The target is a DUF4843 domain-containing protein from a Flavobacteriales bacterium, and the sequence here may represent just one domain. Its binding site spans several strands and their neighboring loops.

Target sequence: MRTITTIGVCLGLLVLTGCYKDEVDVAALNTNPWDPDYTGPAFIEVVDERTAGPFPGGVFNQELTIKVDLNVLPVSSSITLRVVDQATGIAFDPVPQQAPGSDTFEFIHFNVTPGVETCYAIAVEVQFSTTRSETYCATP

Starting minibinder, 64 residues: QSGYYFFLQNPEQRAFLEEVERDLPPEMLAYFEELLERIRSPRTAERQYRQFRDFLEEYRAEQQ

Modelled complex:
Amino acid sequence: MRTITTIGVCLGLLVLTGCYKDEVDVAALNTNPWDPDYTGPAFIEVVDERTAGPFPGGVFNQELTIKVDLNVLPVSSSITLRVVDQATGIAFDPVPQQAPGSDTFEFIHFNVTPGVETCYAIAVEVQFSTTRSETYCATP
Amino acid sequence: QSGYYFFLQNPEQRAFLEEVERDLPPEMLAYFEELLERIRSPRTAERQYRQFRDFLEEYRAEQQ
């Protein structure tokens, strides 16, 4: 049998392999913010913080104003924030939008200690999906 | 519209307004009223109601 035929088949396979590489490179970008492996720009930002107090009993509260970039995370339904204390793993009550369709959320952590840092893991939540968390640390 | 409007639309939250004016410490009541002015939805009103109800329950327990 002829060696020339074997060489021709090998060259044809190399050309086909080269064509498929461009499609794989495009598929490698993870721009879906609902995917736990999302690699795109951050879409949760703490835009203001305030320590309120002292109140009776020496109580202080930590307020965070949080914005979600709805251009990165377009939704057709109401959304909430899931906020977790990273040190304890304990979740706070879910935070609703300030108004229907708003990109703004106001979170309050009751009874904080001045000078003691808390790190919050903040994610966007819909009925059955949660985004990856963004960490924000505040010291009252 | 303030969160006062939204509280008045819910019987449980309406009753709580009377309770806070009576039983919250004055500075905490002022704080509650400040936050109330920012509320623009029933869901945000419900969250503030639950937060301050929990606070008041803890405060009362400490006063025993």

The target's strands present charged R50, E63 and E106 along with hydrophobic I108 and F110. Its loops contribute F55, P56, V59, N111 and the stretch from D93 to P100. The binder meets this surface mainly through helices 3 and 4.

All structures and binding outcomes here are computed, not measured. Each step makes substitutions in the baseline, the best design so far, and is compared with it.

## Step 1: T44Y+R47E

Does T44Y+R47E make the binder stick better?

Prediction: Yes, binding improves, and this becomes the baseline.

On helix 4, T44's hydrogen bond to the target's Q97 backbone gives way to Y44 packing against target P96 and Q98. E47 keeps only the arginine's P96 contact. Binder R40 and S41 gain backbone hydrogen bonds to target Q98, while binder R38 loses its salt bridge to target E106. The ring may fit this loop better, but neither substitution is tested alone.

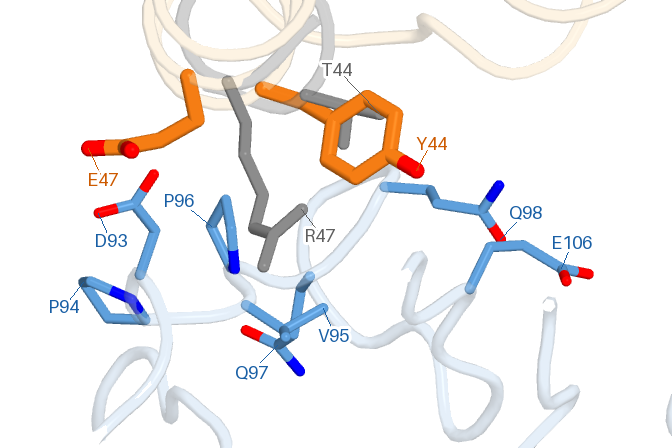
T44Y+R47E beside target D93 through Q98, with old side chains gray, new ones orange and target residues blue. In every panel, a dashed line is a polar contact in that particular model; some don't hold up in repeat predictions, and the text doesn't count them.

## Step 2: E62A

How does E62A affect affinity?

Prediction: Affinity increases, and A62 is kept.

Neither glutamate nor alanine at this spot late in helix 4 makes steady contact with the target. Alanine generally favors helices, but the contacts do not explain the gain.

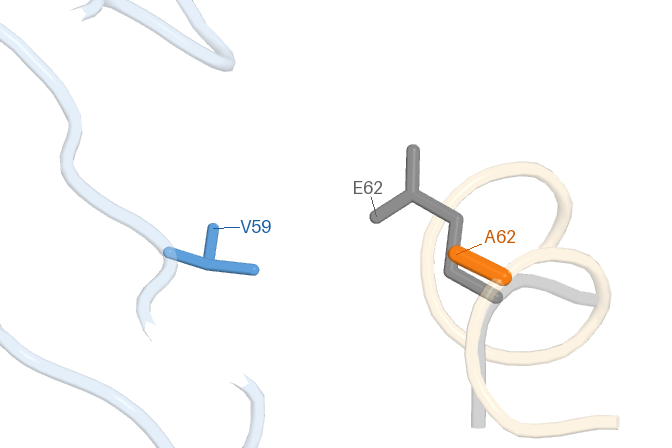
E62A with target V59.

## Step 3: R50E+F55M

Should we expect R50E+F55M to boost binding?

Prediction: No, expect a steep decline. The baseline stays.

In the baseline's helix 4, R50 forms a salt bridge with target D93, and F55 rests against target V59, N61, F110 and N111. The variant cannot be placed reliably on the target. Charge repulsion and the missing ring are both plausible causes.

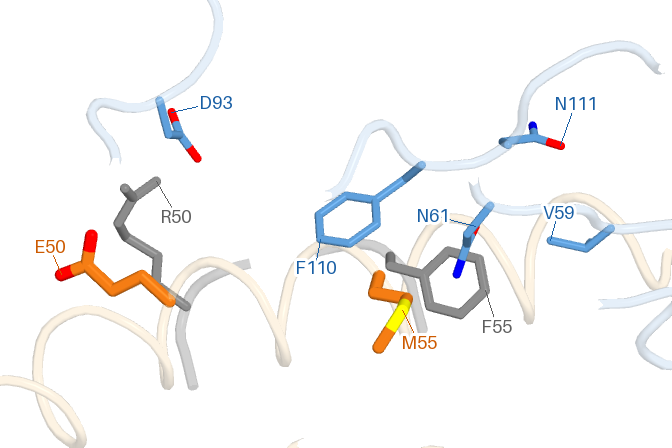
R50E+F55M with target V59, N61, D93, F110 and N111.

## Step 4: E47Y

Does E47Y give the binder a better grip?

Prediction: Yes, binding improves, and Y47 joins the baseline.

Binder E47 touches target P96 but sits near the negative charge of target D93. Tyrosine removes that pairing and covers both V95 and P96, a nonpolar patch that probably suits a ring. Target E106 also regains its salt bridge with binder R38, and its backbone gains a hydrogen bond with binder Y44.

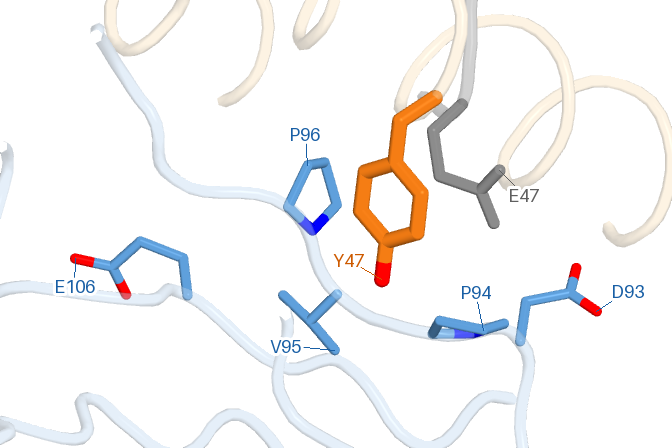
E47Y with target D93, P94, V95, P96 and E106.

## Step 5: R40K

What does R40K do to affinity?

Prediction: There is no discernible effect, so the baseline is unchanged.

In the loop before helix 4, binder R40 lies against target A99. Lysine keeps the positive charge but only grazes target Q98 and A99, suggesting that the arginine's packing contributes little.

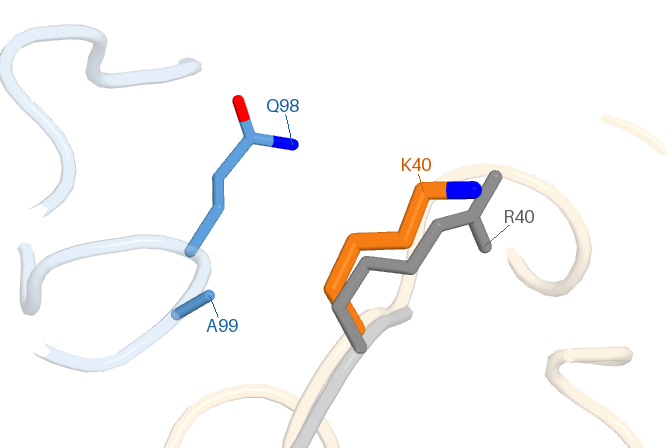
R40K beside target Q98 and A99.

## Step 6: R38Y

Is R38Y likely to boost binding?

Prediction: No, expect a large drop. R38 stays.

From helix 3, R38 forms salt bridges with target E63 and E106, despite lying close to the target's positive R50. With tyrosine, no dependable bound arrangement emerges. A neutral ring presumably cannot replace the positive charge at this acidic patch.

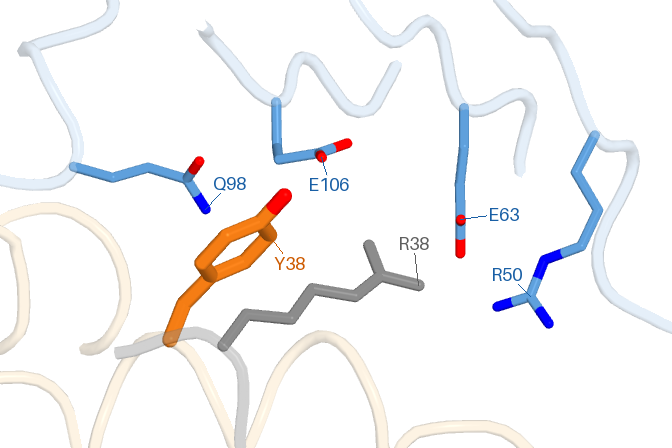
R38Y laid onto the earlier design's pose, with target R50, E63, Q98 and E106.

## Step 7: E27D+Y31F

Does E27D+Y31F help the binder hold on?

Prediction: No, binding gets much worse, and the pair is dropped.

On helix 3, E27 only brushes target F55 and P56, whereas D27 packs against that phenylalanine. F31 retains the tyrosine's packing with target A52 and F55 and adds N61 and E63, but it lacks the hydroxyl for a hydrogen bond to E63. Covering that carboxylate while removing its partner may be costly, although E27D could share the blame.

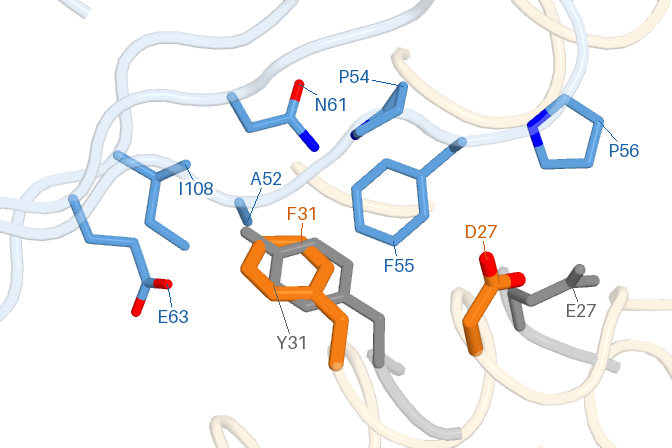
E27D+Y31F with target A52, F55, P56, N61 and E63.

## Step 8: Q48M

How does affinity respond to Q48M?

Prediction: It stays about the same, and Q48 remains.

On helix 4, glutamine scarcely reaches target I108, while methionine settles against it. The hydrophobic match is chemically sensible, yet an added contact need not bring a net gain.

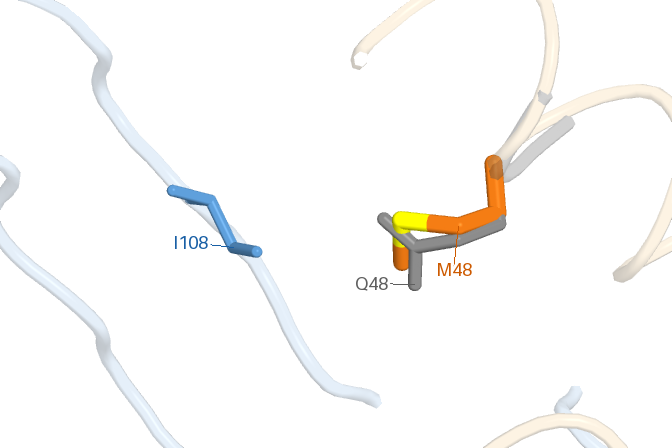
Q48M beside target I108.

## Step 9: Y47H+E58A

Should we expect stronger binding from Y47H+E58A?

Prediction: No, expect a decline. Neither substitution is kept.

H47 preserves the packing with target V95 and P96 and adds hydrogen bonds to target D93 and the P94 backbone. Farther along helix 4, A58 loses the glutamate's hydrogen bond to target N111. Binder F55 also leaves N111, and binder Y59 loses contacts with target P56 and V59. These losses may outweigh the new bonds.

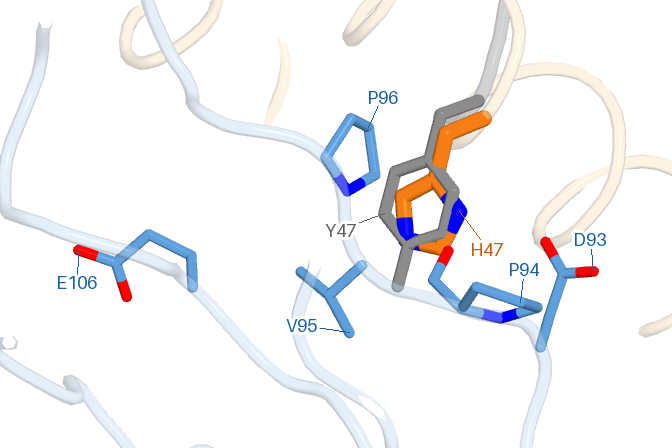
Y47H with target D93, P94, V95 and P96.

## Step 10: Q13R+R40K

Does Q13R+R40K make the binder stick better?

Prediction: Yes, binding improves, and both enter the baseline.

Position 13, on helix 2, has no steady target contact before or after. Binder position 40 shifts from target A99 to Q98, and binder R38 loses its bridge to target E106. R40K alone is neutral on the same baseline in step 5, which points to Q13R or the combination, though the contacts offer no clear reason.

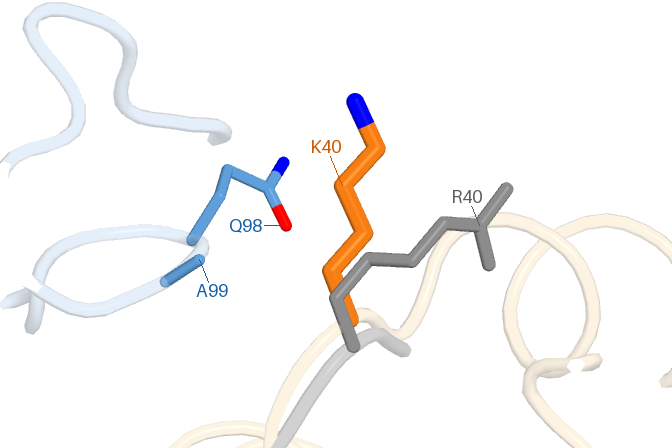
R40K with target Q98 and A99.

## Step 11: E34W+F55Q

What is the effect of E34W+F55Q on affinity?

Prediction: Affinity falls sharply, and the baseline holds.

On helix 3, W34 trades a salt bridge with target R50 for a glancing touch on target E63, which loses its bridge to binder R38. Binder Q55 still meets target F110 and hydrogen-bonds to N61, but gives up V59 and N111. Both the charge pairing and the hydrophobic fit appear to suffer.

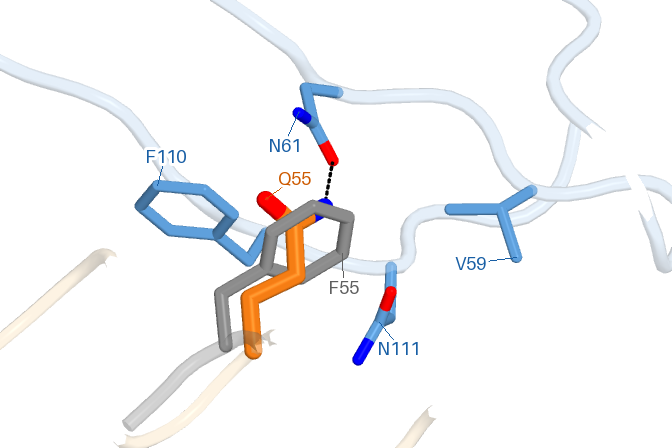
F55Q among target V59, N61, F110 and N111.

## Step 12: E57D+E58A

Is a boost likely from E57D+E58A?

Prediction: No, expect weaker binding. The pair is discarded.

Position 57 on helix 4 makes no lasting target contact with either side chain. A58 again loses the hydrogen bond to target N111, and binder F55 and Y59 shed the same contacts as in step 9. The repetition suggests that E58 helps seat this end of the helix, though neither step isolates it.

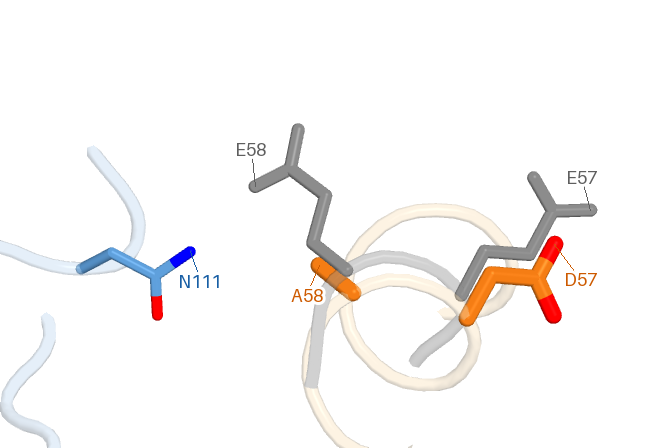
E57D+E58A with target N111.

## Step 13: Y47R

Does Y47R tighten the binder's hold?

Prediction: No, binding becomes far worse. Y47 stays.

Restoring the original arginine keeps the packing with target V95 and P96 and adds hydrogen bonds to the backbone of target D93 and P94. However, binder Q51 loses its hydrogen bond to D93. The flexible, charged chain may disturb that bond or suit the nonpolar patch less well than tyrosine.

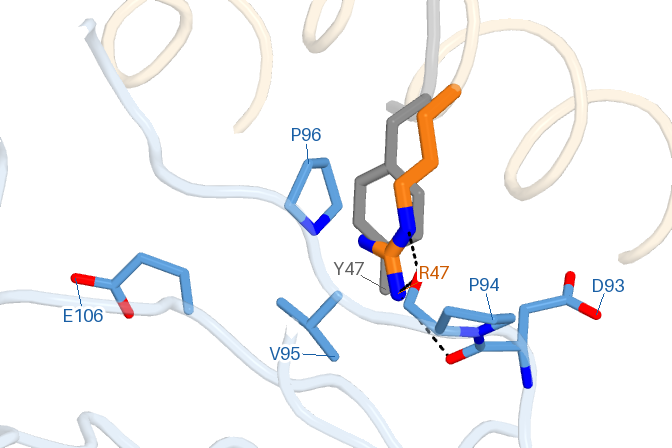
Y47R with target D93, P94, V95 and P96.

## Step 14: Q48M

How does Q48M affect affinity on the current baseline?

Prediction: There is no discernible change, and it is not kept.

As in step 8, methionine turns a marginal contact with target I108 into packing. Getting the same result on both baselines suggests that this contact adds little.

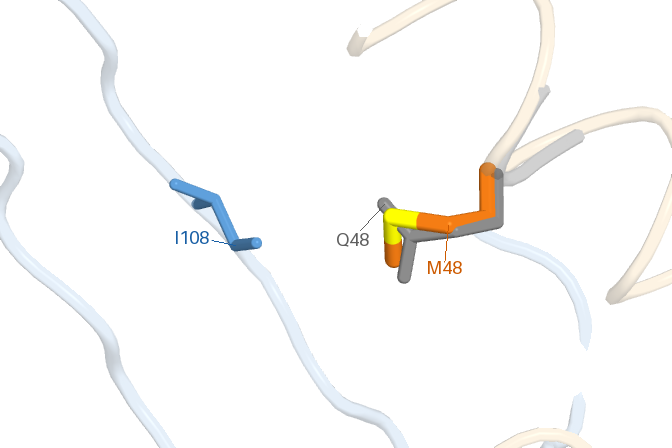
Q48M with target I108.

## Step 15: E33R

Should we expect E33R to boost binding?

Prediction: No, expect essentially no change. E33 remains.

Neither residue at this helix 3 position steadily engages the target, which probably explains why even a charge reversal is tolerated.

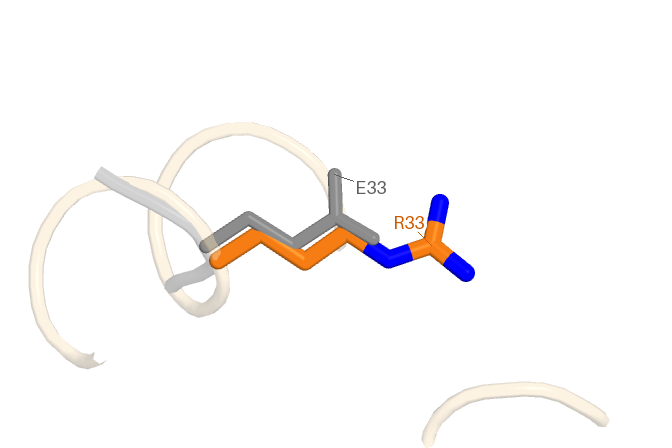
E33R, with no target residue close enough to draw.

## Step 16: Q51H

Does Q51H make the binder stick better?

Prediction: No, binding is much worse, so Q51 stays.

On helix 4, Q51 hydrogen-bonds to target D93 and lies against target F110. Histidine keeps both interactions and adds packing with D93, while binder Y59 loses its hydrogen bond to the target's P56 backbone. The rigid ring might shift the helix, but the contacts do not readily explain so large a drop.

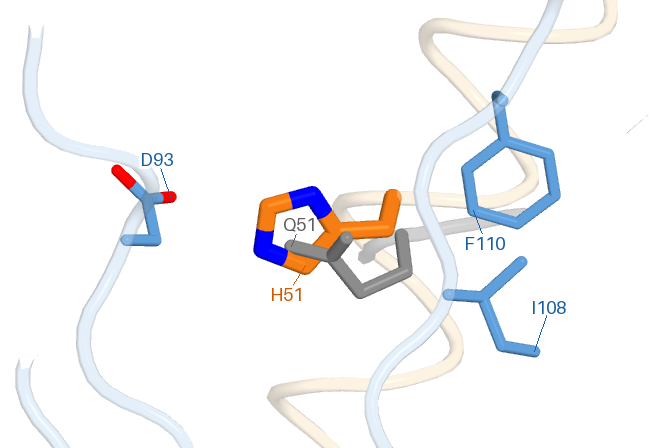
Q51H with target D93, I108 and F110.

## Step 17: E34D+F55D

What does E34D+F55D do to affinity?

Prediction: Affinity decreases greatly, and the baseline stands.

The shorter D34 hardly reaches target R50, losing the salt bridge. Binder D55 puts a charge against target F110 and lets go of V59 and N111. Binder Q51 and Y59 also lose hydrogen bonds to the target. Both the shorter reach and the charge on a hydrophobic surface could contribute.

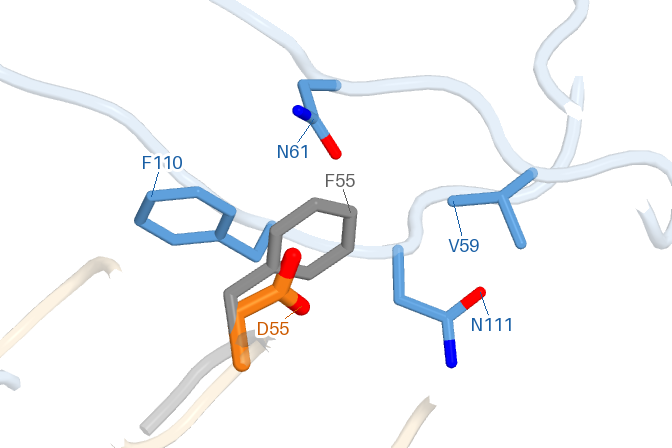
F55D among target V59, N61, F110 and N111.

## The resulting design

The best design comes from step 10 and is predicted to bind far better than the start. Relative to that start, it carries Q13R+R40K+T44Y+R47Y+E62A.

Final sequence: QSGYYFFLQNPERRAFLEEVERDLPPEMLAYFEELLERIKSPRYAEYQYRQFRDFLEEYRAAQQ

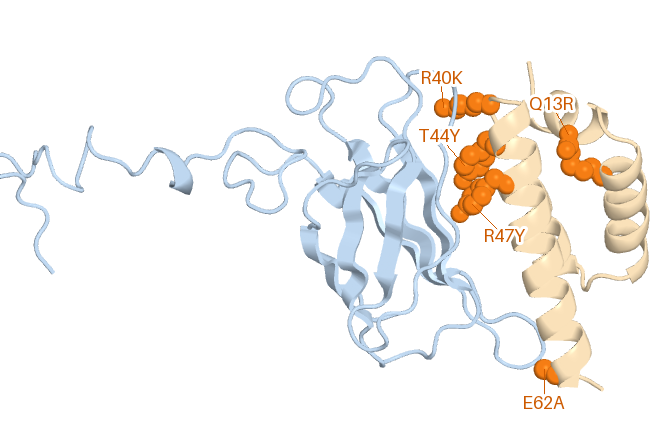
The final complex, with the target pale blue, the binder pale orange and side chains that differ from the start as orange spheres.

## What this target wants

On binder helix 3, the predictions favor precise polar pairing: positive R38 and hydroxyl-bearing Y31 facing target E63, and a glutamate at 34 long enough to reach target R50. Of these, only R38 is tested alone.

On helix 4, they favor tyrosines at 44 and 47 against the target loop around P96, and glutamine at 51 between target D93 and F110. Paired substitutions also support keeping aromatic F55 against target V59 and F110, and E58 as a hydrogen-bond partner for target N111. Positions outside the interface deserve attention too, given the predicted gain from E62A and the possible contribution of Q13R.

The predictions argue against tyrosine at binder position 38, arginine at 47 and histidine at 51, and every pair that replaces binder F55 fares badly. Extra contacts alone are a poor guide: methionine at 48 packs more closely with no predicted benefit, and arginine at 47 adds hydrogen bonds while predicted binding falls.